Q: The target is a DUF1415 domain-containing protein from a Cellvibrionales bacterium.

Target sequence: MIDPEKITLEVQQWLDEVVIGLGLCPFAQQSVANGLHHIAVLDVQSINAMLEALRIECARLAEADPKRLETSLLILPHWFDDFLDFNDFMSMANDLLAGNDWSGQFQLASFHPKYQFLGAEPEAASNLTNCSPYPIIHILREDSVTWAVKNHPDVEAIPERNMAVMEALSADQIAHLFPFR

Starting minibinder: GEDLTAEFIKAFLKLFRFFQRFFARAQRRYQRGKFRDSSDGIDDLFLEEMFDIYRRMEQLLNALIFFSMNR

Predicted complex (target, then binder):
Amino acid sequence: MIDPEKITLEVQQWLDEVVIGLGLCPFAQQSVANGLHHIAVLDVQSINAMLEALRIECARLAEADPKRLETSLLILPHWFDDFLDFNDFMSMANDLLAGNDWSGQFQLASFHPKYQFLGAEPEAASNLTNCSPYPIIHILREDSVTWAVKNHPDVEAIPERNMAVMEALSADQIAHLFPFR
Amino acid sequence: GEDLTAEFIKAFLKLFRFFQRFFARAQRRYQRGKFRDSSDGIDDLFLEEMFDIYRRMEQLLNALIFFSMNR
């Protein structure tokens, strides 16, 4: 039932129209255009297999030239319909990185179709900044975060601007950009 | 090291992961809609401030989904 090529295209469309198209990440357009991201669709049958897939991808990133592979997105198309279950899994994912001495090298971020920031109502527009077609584990390099902070004049303002962008969307725009909600 | 930005980011990310673990559990309890059976409103204000700090850290990290290619 998993069609990895279709899922990859859906995630790429979300990257192009939401992340890049709404300017949520100031670095995304050039990174995506240069092919520095890897999208891996996980067809796994257990939590342990998910953790093993994460370990393999982190090992691949650790061996790769960052100028050729900057970051990876692991897609979980048939797991964690419940956002809070996904959030709990992210704790296990962080433990895996720590157990492999990767905590100072990689940082995990997450996206989910029902993403909900702590303290926000489920329908709050601010949740849309992290609302993706599928649950996604994003593996960032700590060095990349450091570079972004050094080279962006106002990194602290990005979350507030992104929330304002989401709050300004019309209902028709939301329906078009987030049909998977 | 002599790279103060790298040291600051390292500390920031350690703090974020610490709060992420704590607030993952708090989010379940918070979303169940239960008020604390407590008369000390100060704890409620402190908790809201901590939620705001964590929320901003999470939004910042997720806004940095991709990084520069031309270093």

A: All structures and outcomes here are computed predictions, untested by experiment.

Q: What does L13→V/R28→Y do to the binder?

A: It gives a poorer predicted binder, with no reliable placement on the target. Both positions are in helix 1: L13 lies against target Q107 and E142, and R28 forms salt bridges with target D85 and D88. Tyrosine cannot supply that charge, but either mutation could be responsible.

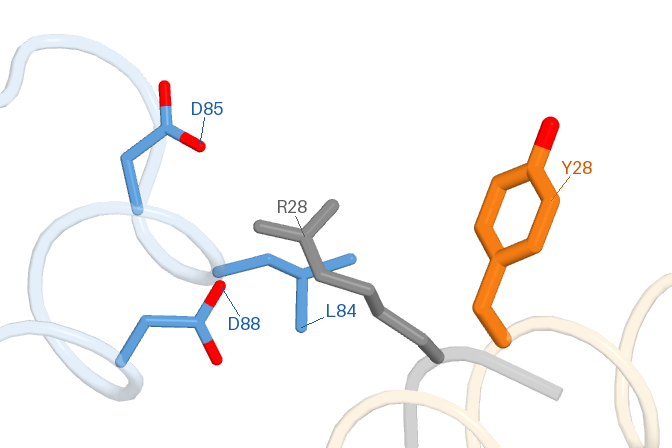
R28→Y beside target L84, D85 and D88, with the old side chain gray, the new one orange and target residues blue. Here and below, any dashes link polar atoms that lie close in one sampled model; the text goes by what most predictions agree on, which may be fewer bonds.

Q: And L61→I/M69→S?

A: The prediction hardly moves, so the starting design remains the incumbent. In helix 3, L61 rests on target Q107, whereas isoleucine only grazes Q107 and L140. Binder position 69, in the tail, has no lasting contact with either side chain.

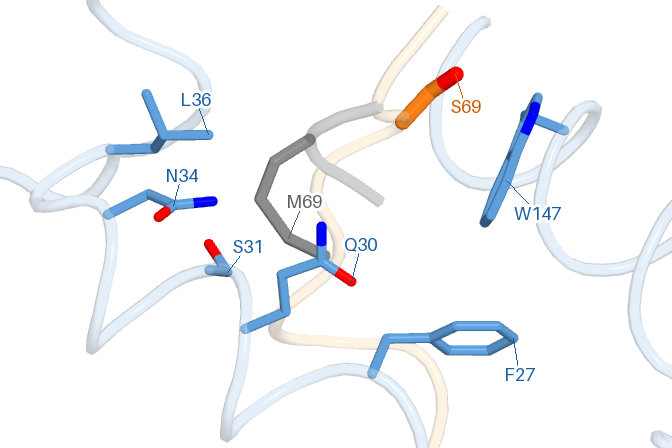
M69→S with target F27, S31 and W147.

Q: How about A24→G/F67→L?

A: This variant comes out level and is not kept. Binder position 24 is marginal before and after. At 67, leucine gives up contact with target E70 and a backbone hydrogen bond to S31 but reaches the hydrophobic F27 and L140, perhaps an even trade.

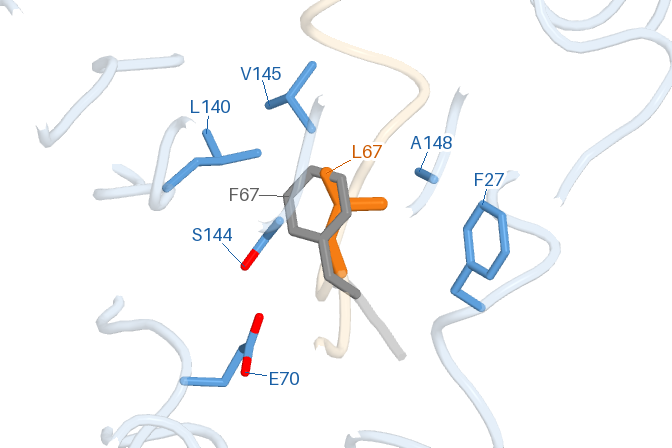
F67→L among target F27, E70, L140 and V145.

Q: What happens with Q27→W/F66→Q?

A: The pair is expected to hurt, and the binding mode becomes uncertain. Binder Q27 hydrogen-bonds to target N87 and the Q116 backbone, while F66 sits in a largely hydrophobic pocket including target L15, V32 and L73. Bulk at the polar site and an amide in the pocket are both plausible mismatches.

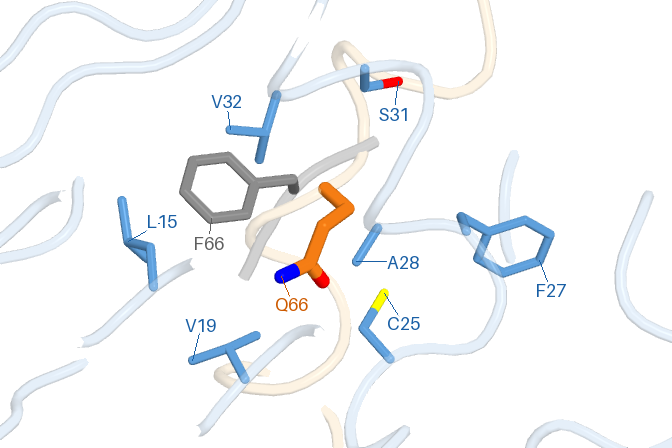
F66→Q with target L15, A28, S31 and V32.

Q: What of I9→L/R55→Y?

A: It comes out behind in the prediction, without a dependable bound structure. Binder I9 meets target V145, T146 and V149, and R55 lies on target F117 while hydrogen-bonding to the L118 backbone. Altered branching or loss of that bond might explain it.

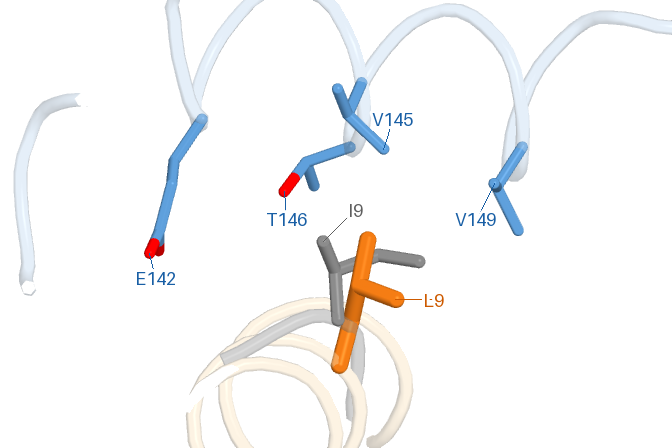
I9→L facing target V145, T146 and V149.

Q: And L13→F/R56→M?

A: Predicted affinity is about the same, so the incumbent stands. Phenylalanine keeps leucine's contacts and adds target V145, while methionine drops arginine's faint contact with target P159 and E160. Elsewhere, binder R17 gains a salt bridge to target E142 and binder Q20 loses its hydrogen bond to target N94, so the changes may cancel.

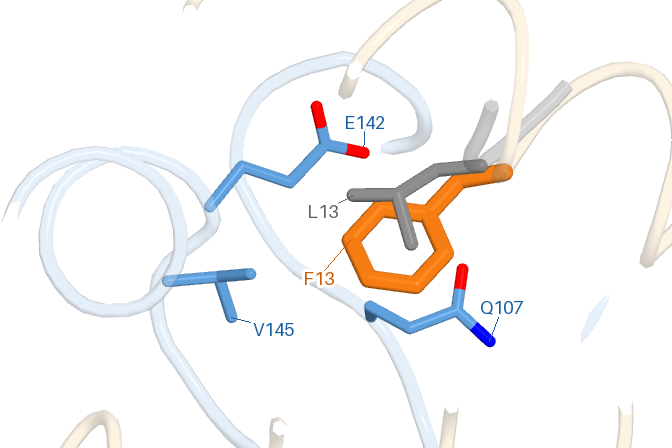
L13→F beside target Q107, E142 and V145.

Q: What about L13→I/R56→M?

A: That is expected to reduce affinity, and no clear pose emerges. The previous variant also has R56→M, so the difference points to position 13. Isoleucine, like the earlier valine, branches close to the backbone, which may suit this helix or its fit against target Q107 and E142 less well.

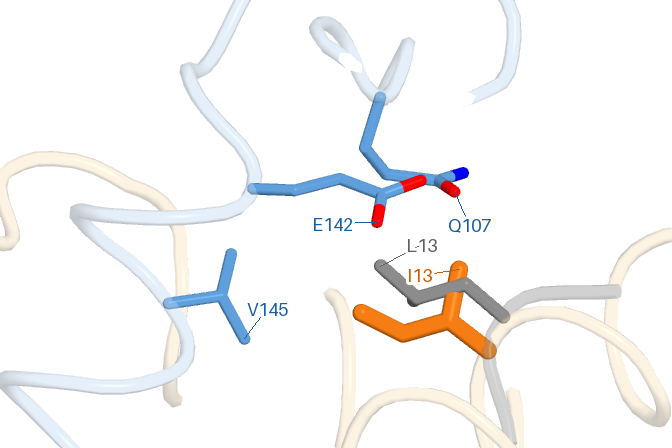
L13→I beside target Q107, E142 and V145.

Q: How does F51→W/L64→I/I65→T fare?

A: It roughly ties in the prediction and is set aside. All three sit in helix 3. Tryptophan keeps target L118 and adds G119, and position 64 shifts from target F27 and A148 to V145 and V155. Threonine touches target H138 and L140 but loses isoleucine's packing with V19, C25 and F111 and the backbone bond to H138. Those losses are apparently tolerable or offset.

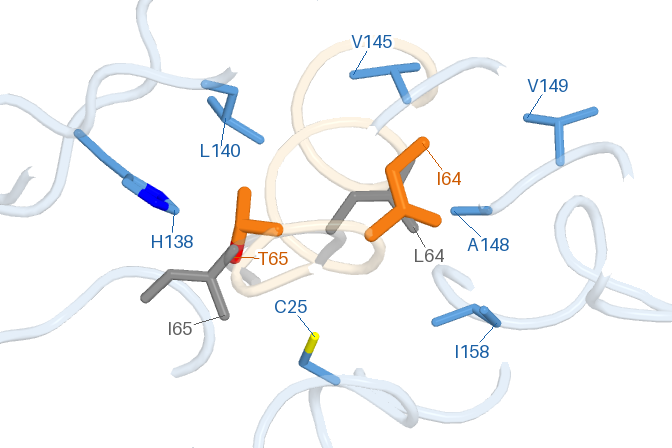
I65→T and L64→I with target C25, H138, L140 and V145.

Q: And I9→V/I65→G?

A: The modelled interface improves, making this the incumbent. Valine retains target V145, T146 and V149. Glycine sheds the side-chain packing at 65 but keeps the backbone hydrogen bond to target H138, while binder L60 and L61 gain target I158 and L140, respectively. Glycine may let the helix end settle differently, though its effect cannot be separated from valine's.

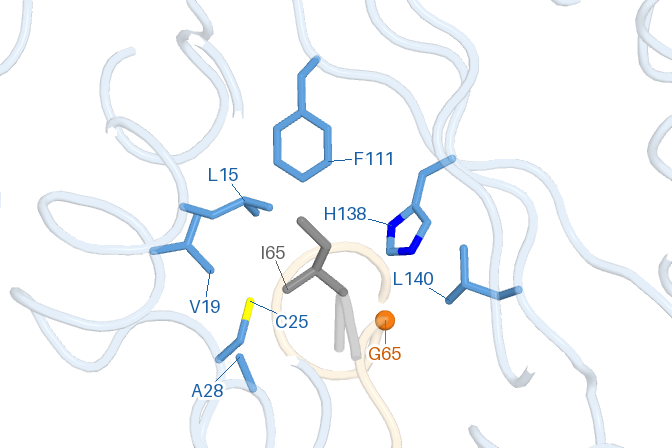
I65→G near target V19, C25, F111 and H138.

Q: What does F16→W/Q20→W/A26→S do?

A: It is a better predicted binder, and all three helix 1 mutations carry forward. W20 exchanges a hydrogen bond to target N94 for packing along N87, M90 and S91, a helical surface that may suit a broad ring. Binder S26 sits more firmly against target L118, whereas W16 only brushes target Q107. Position 20 changes most visibly, but the credit belongs to the set.

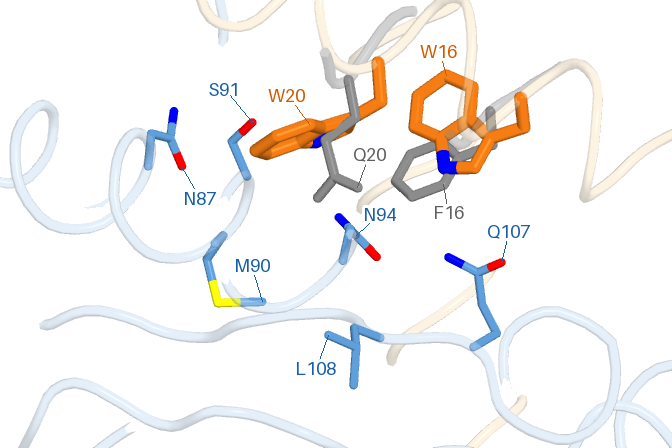
Q20→W and F16→W with target N87, M90, S91 and Q107.

Q: How about F67→Y/S68→P?

A: These are expected to enhance affinity, and both are kept. In the incumbent, F67 now lies against target F27, W147 and A148; tyrosine holds these and adds H152. Position 68 moves from target S31 to F27, and binder M69 gains target D143 and S144. Proline may help by restricting the tail's shape.

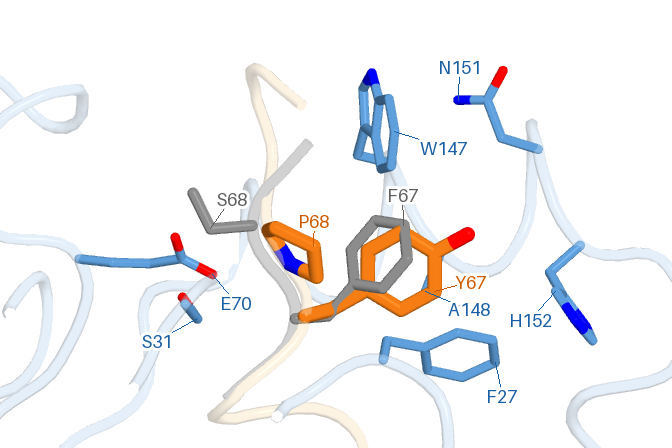
F67→Y and S68→P near target F27, S31, W147 and H152.

Q: And L60→K/L64→R?

A: The variant falls far behind in the prediction and cannot be placed with confidence. Binder L60 covers target V155, I158 and P159, and L64 covers target V145, A148 and V155. Burying charges on this hydrophobic surface is probably costly, although the individual shares are unknown.

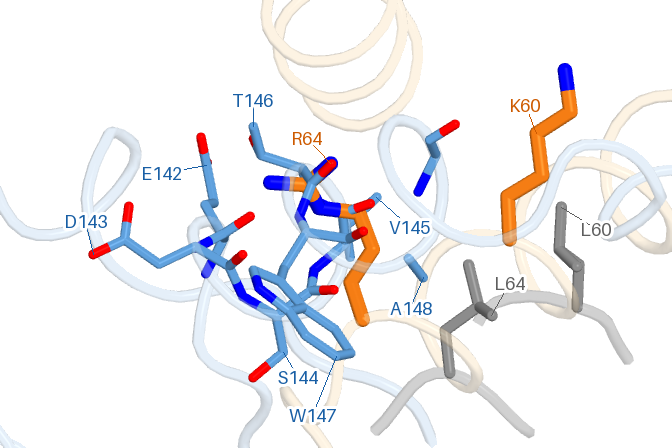
L64→R and L60→K, overlaid on the earlier design's pose, with target V145, A148 and V149.

Q: What comes of Y67→A/M69→S?

A: It comes out ahead in the prediction and becomes the incumbent. Alanine keeps target F27, gives up W147, A148 and H152, and makes a backbone hydrogen bond to S144. Serine leaves target P66, adds R141 and hydrogen-bonds to E70 through both backbone and side chain. Smaller residues may let the tail lie closer. M69→S also appears in an earlier neutral variant, so any benefit may depend on its neighbours.

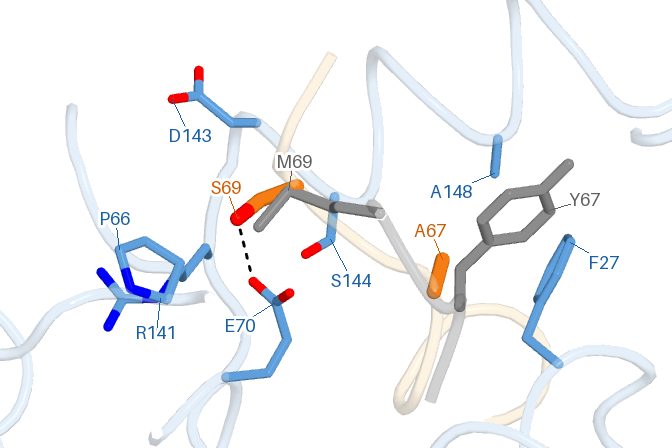
Y67→A and M69→S with target F27, E70, R141 and S144.

Q: What about E2→R/D37→P?

A: The prediction is essentially unchanged, and neither is adopted. Binder position 2, in the opening loop, and position 37, in helix 2, make no persistent target contact before or after.

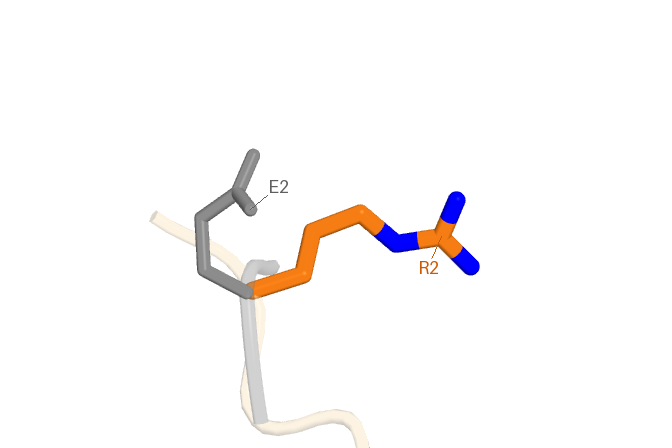
E2→R, with no target residue near enough to draw.

Q: And L13→I/L61→I?

A: The modelled interface deteriorates. I13 keeps target E142 and V145 but loses Q107, which binder position 61 still touches. The salt bridge from binder D3 to target K150 also disappears. This fits the earlier suspicion about branching at 13, though L61→I may contribute.

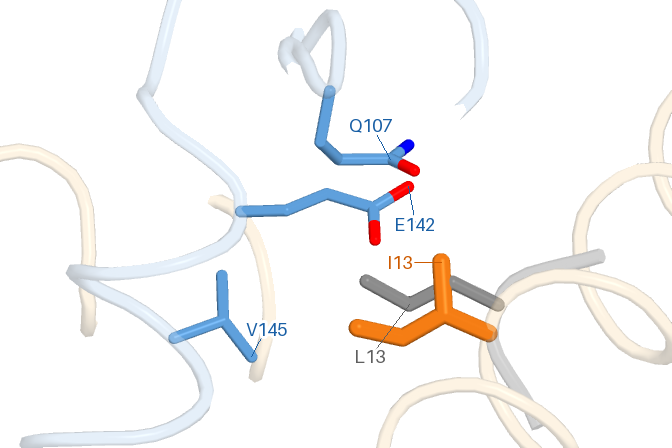
L13→I with target Q107, E142 and V145.

Q: How does D3→R/Q59→M do?

A: It is a much poorer predicted binder. Arginine loses the salt bridge to target K150, and nearby binder T5 loses target T146, V149 and K150. In helix 3, methionine keeps target F117 and P159 and adds S126 and M163, but forfeits glutamine's hydrogen bond to T129. Either lost polar interaction could matter.

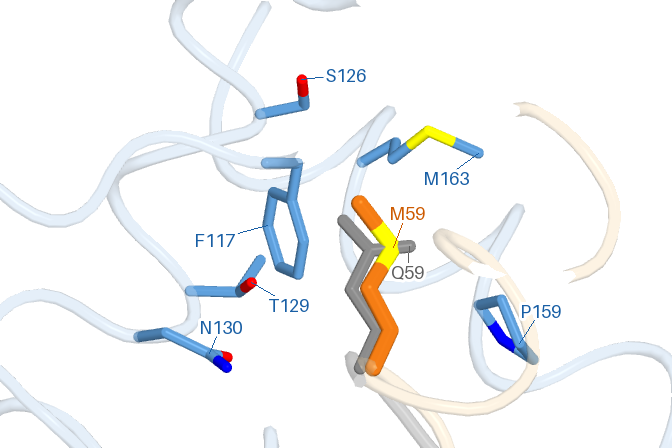
Q59→M among target F117, T129, P159 and M163.

Q: Which design is best overall?

A: The one carrying I9→V/F16→W/Q20→W/A26→S/I65→G/F67→A/S68→P/M69→S. It is a far better predicted binder than the start, with a confidently modelled interface.

Its sequence: GEDLTAEFVKAFLKLWRFFWRFFARSQRRYQRGKFRDSSDGIDDLFLEEMFDIYRRMEQLLNALGFAPSNR

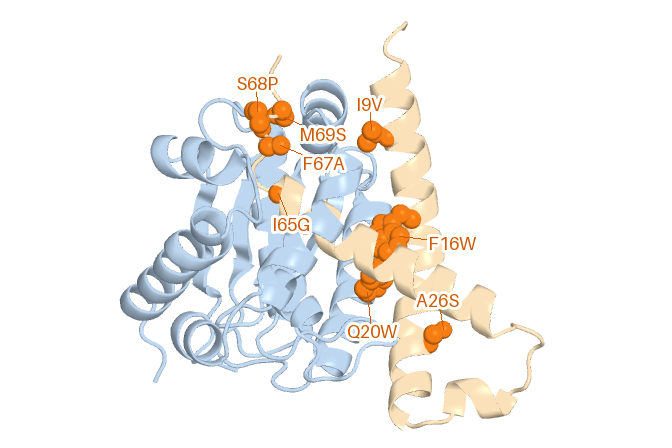
The final complex, with the target pale blue, the binder pale orange and side chains that differ from the start as orange spheres.

Q: What does this target want from a binder?

A: The predictions favor hydrophobic contacts from helices 1 and 3 and the tail: V9 on target V145, L13 on target Q107 and V145, W20 on target M90, L60 and L64 around target V155, and F66 in the pocket by target L15 and V32.

The favored design also pairs D3 with target K150, Q27 with target N87, R28 with target D85 and D88, and Q59 with target T129. Around its F66, it has compact G65, A67, P68 and S69, a stretch that hydrogen-bonds to target H138, S144 and E70.

The predictions argue against positive charges at binder positions 3, 60 and 64, valine or isoleucine at 13, a polar residue at 66, and aromatic or hydrophobic replacements at 27, 28, 55 and 59. Because the mutations come in groups, these preferences for single positions remain inferences.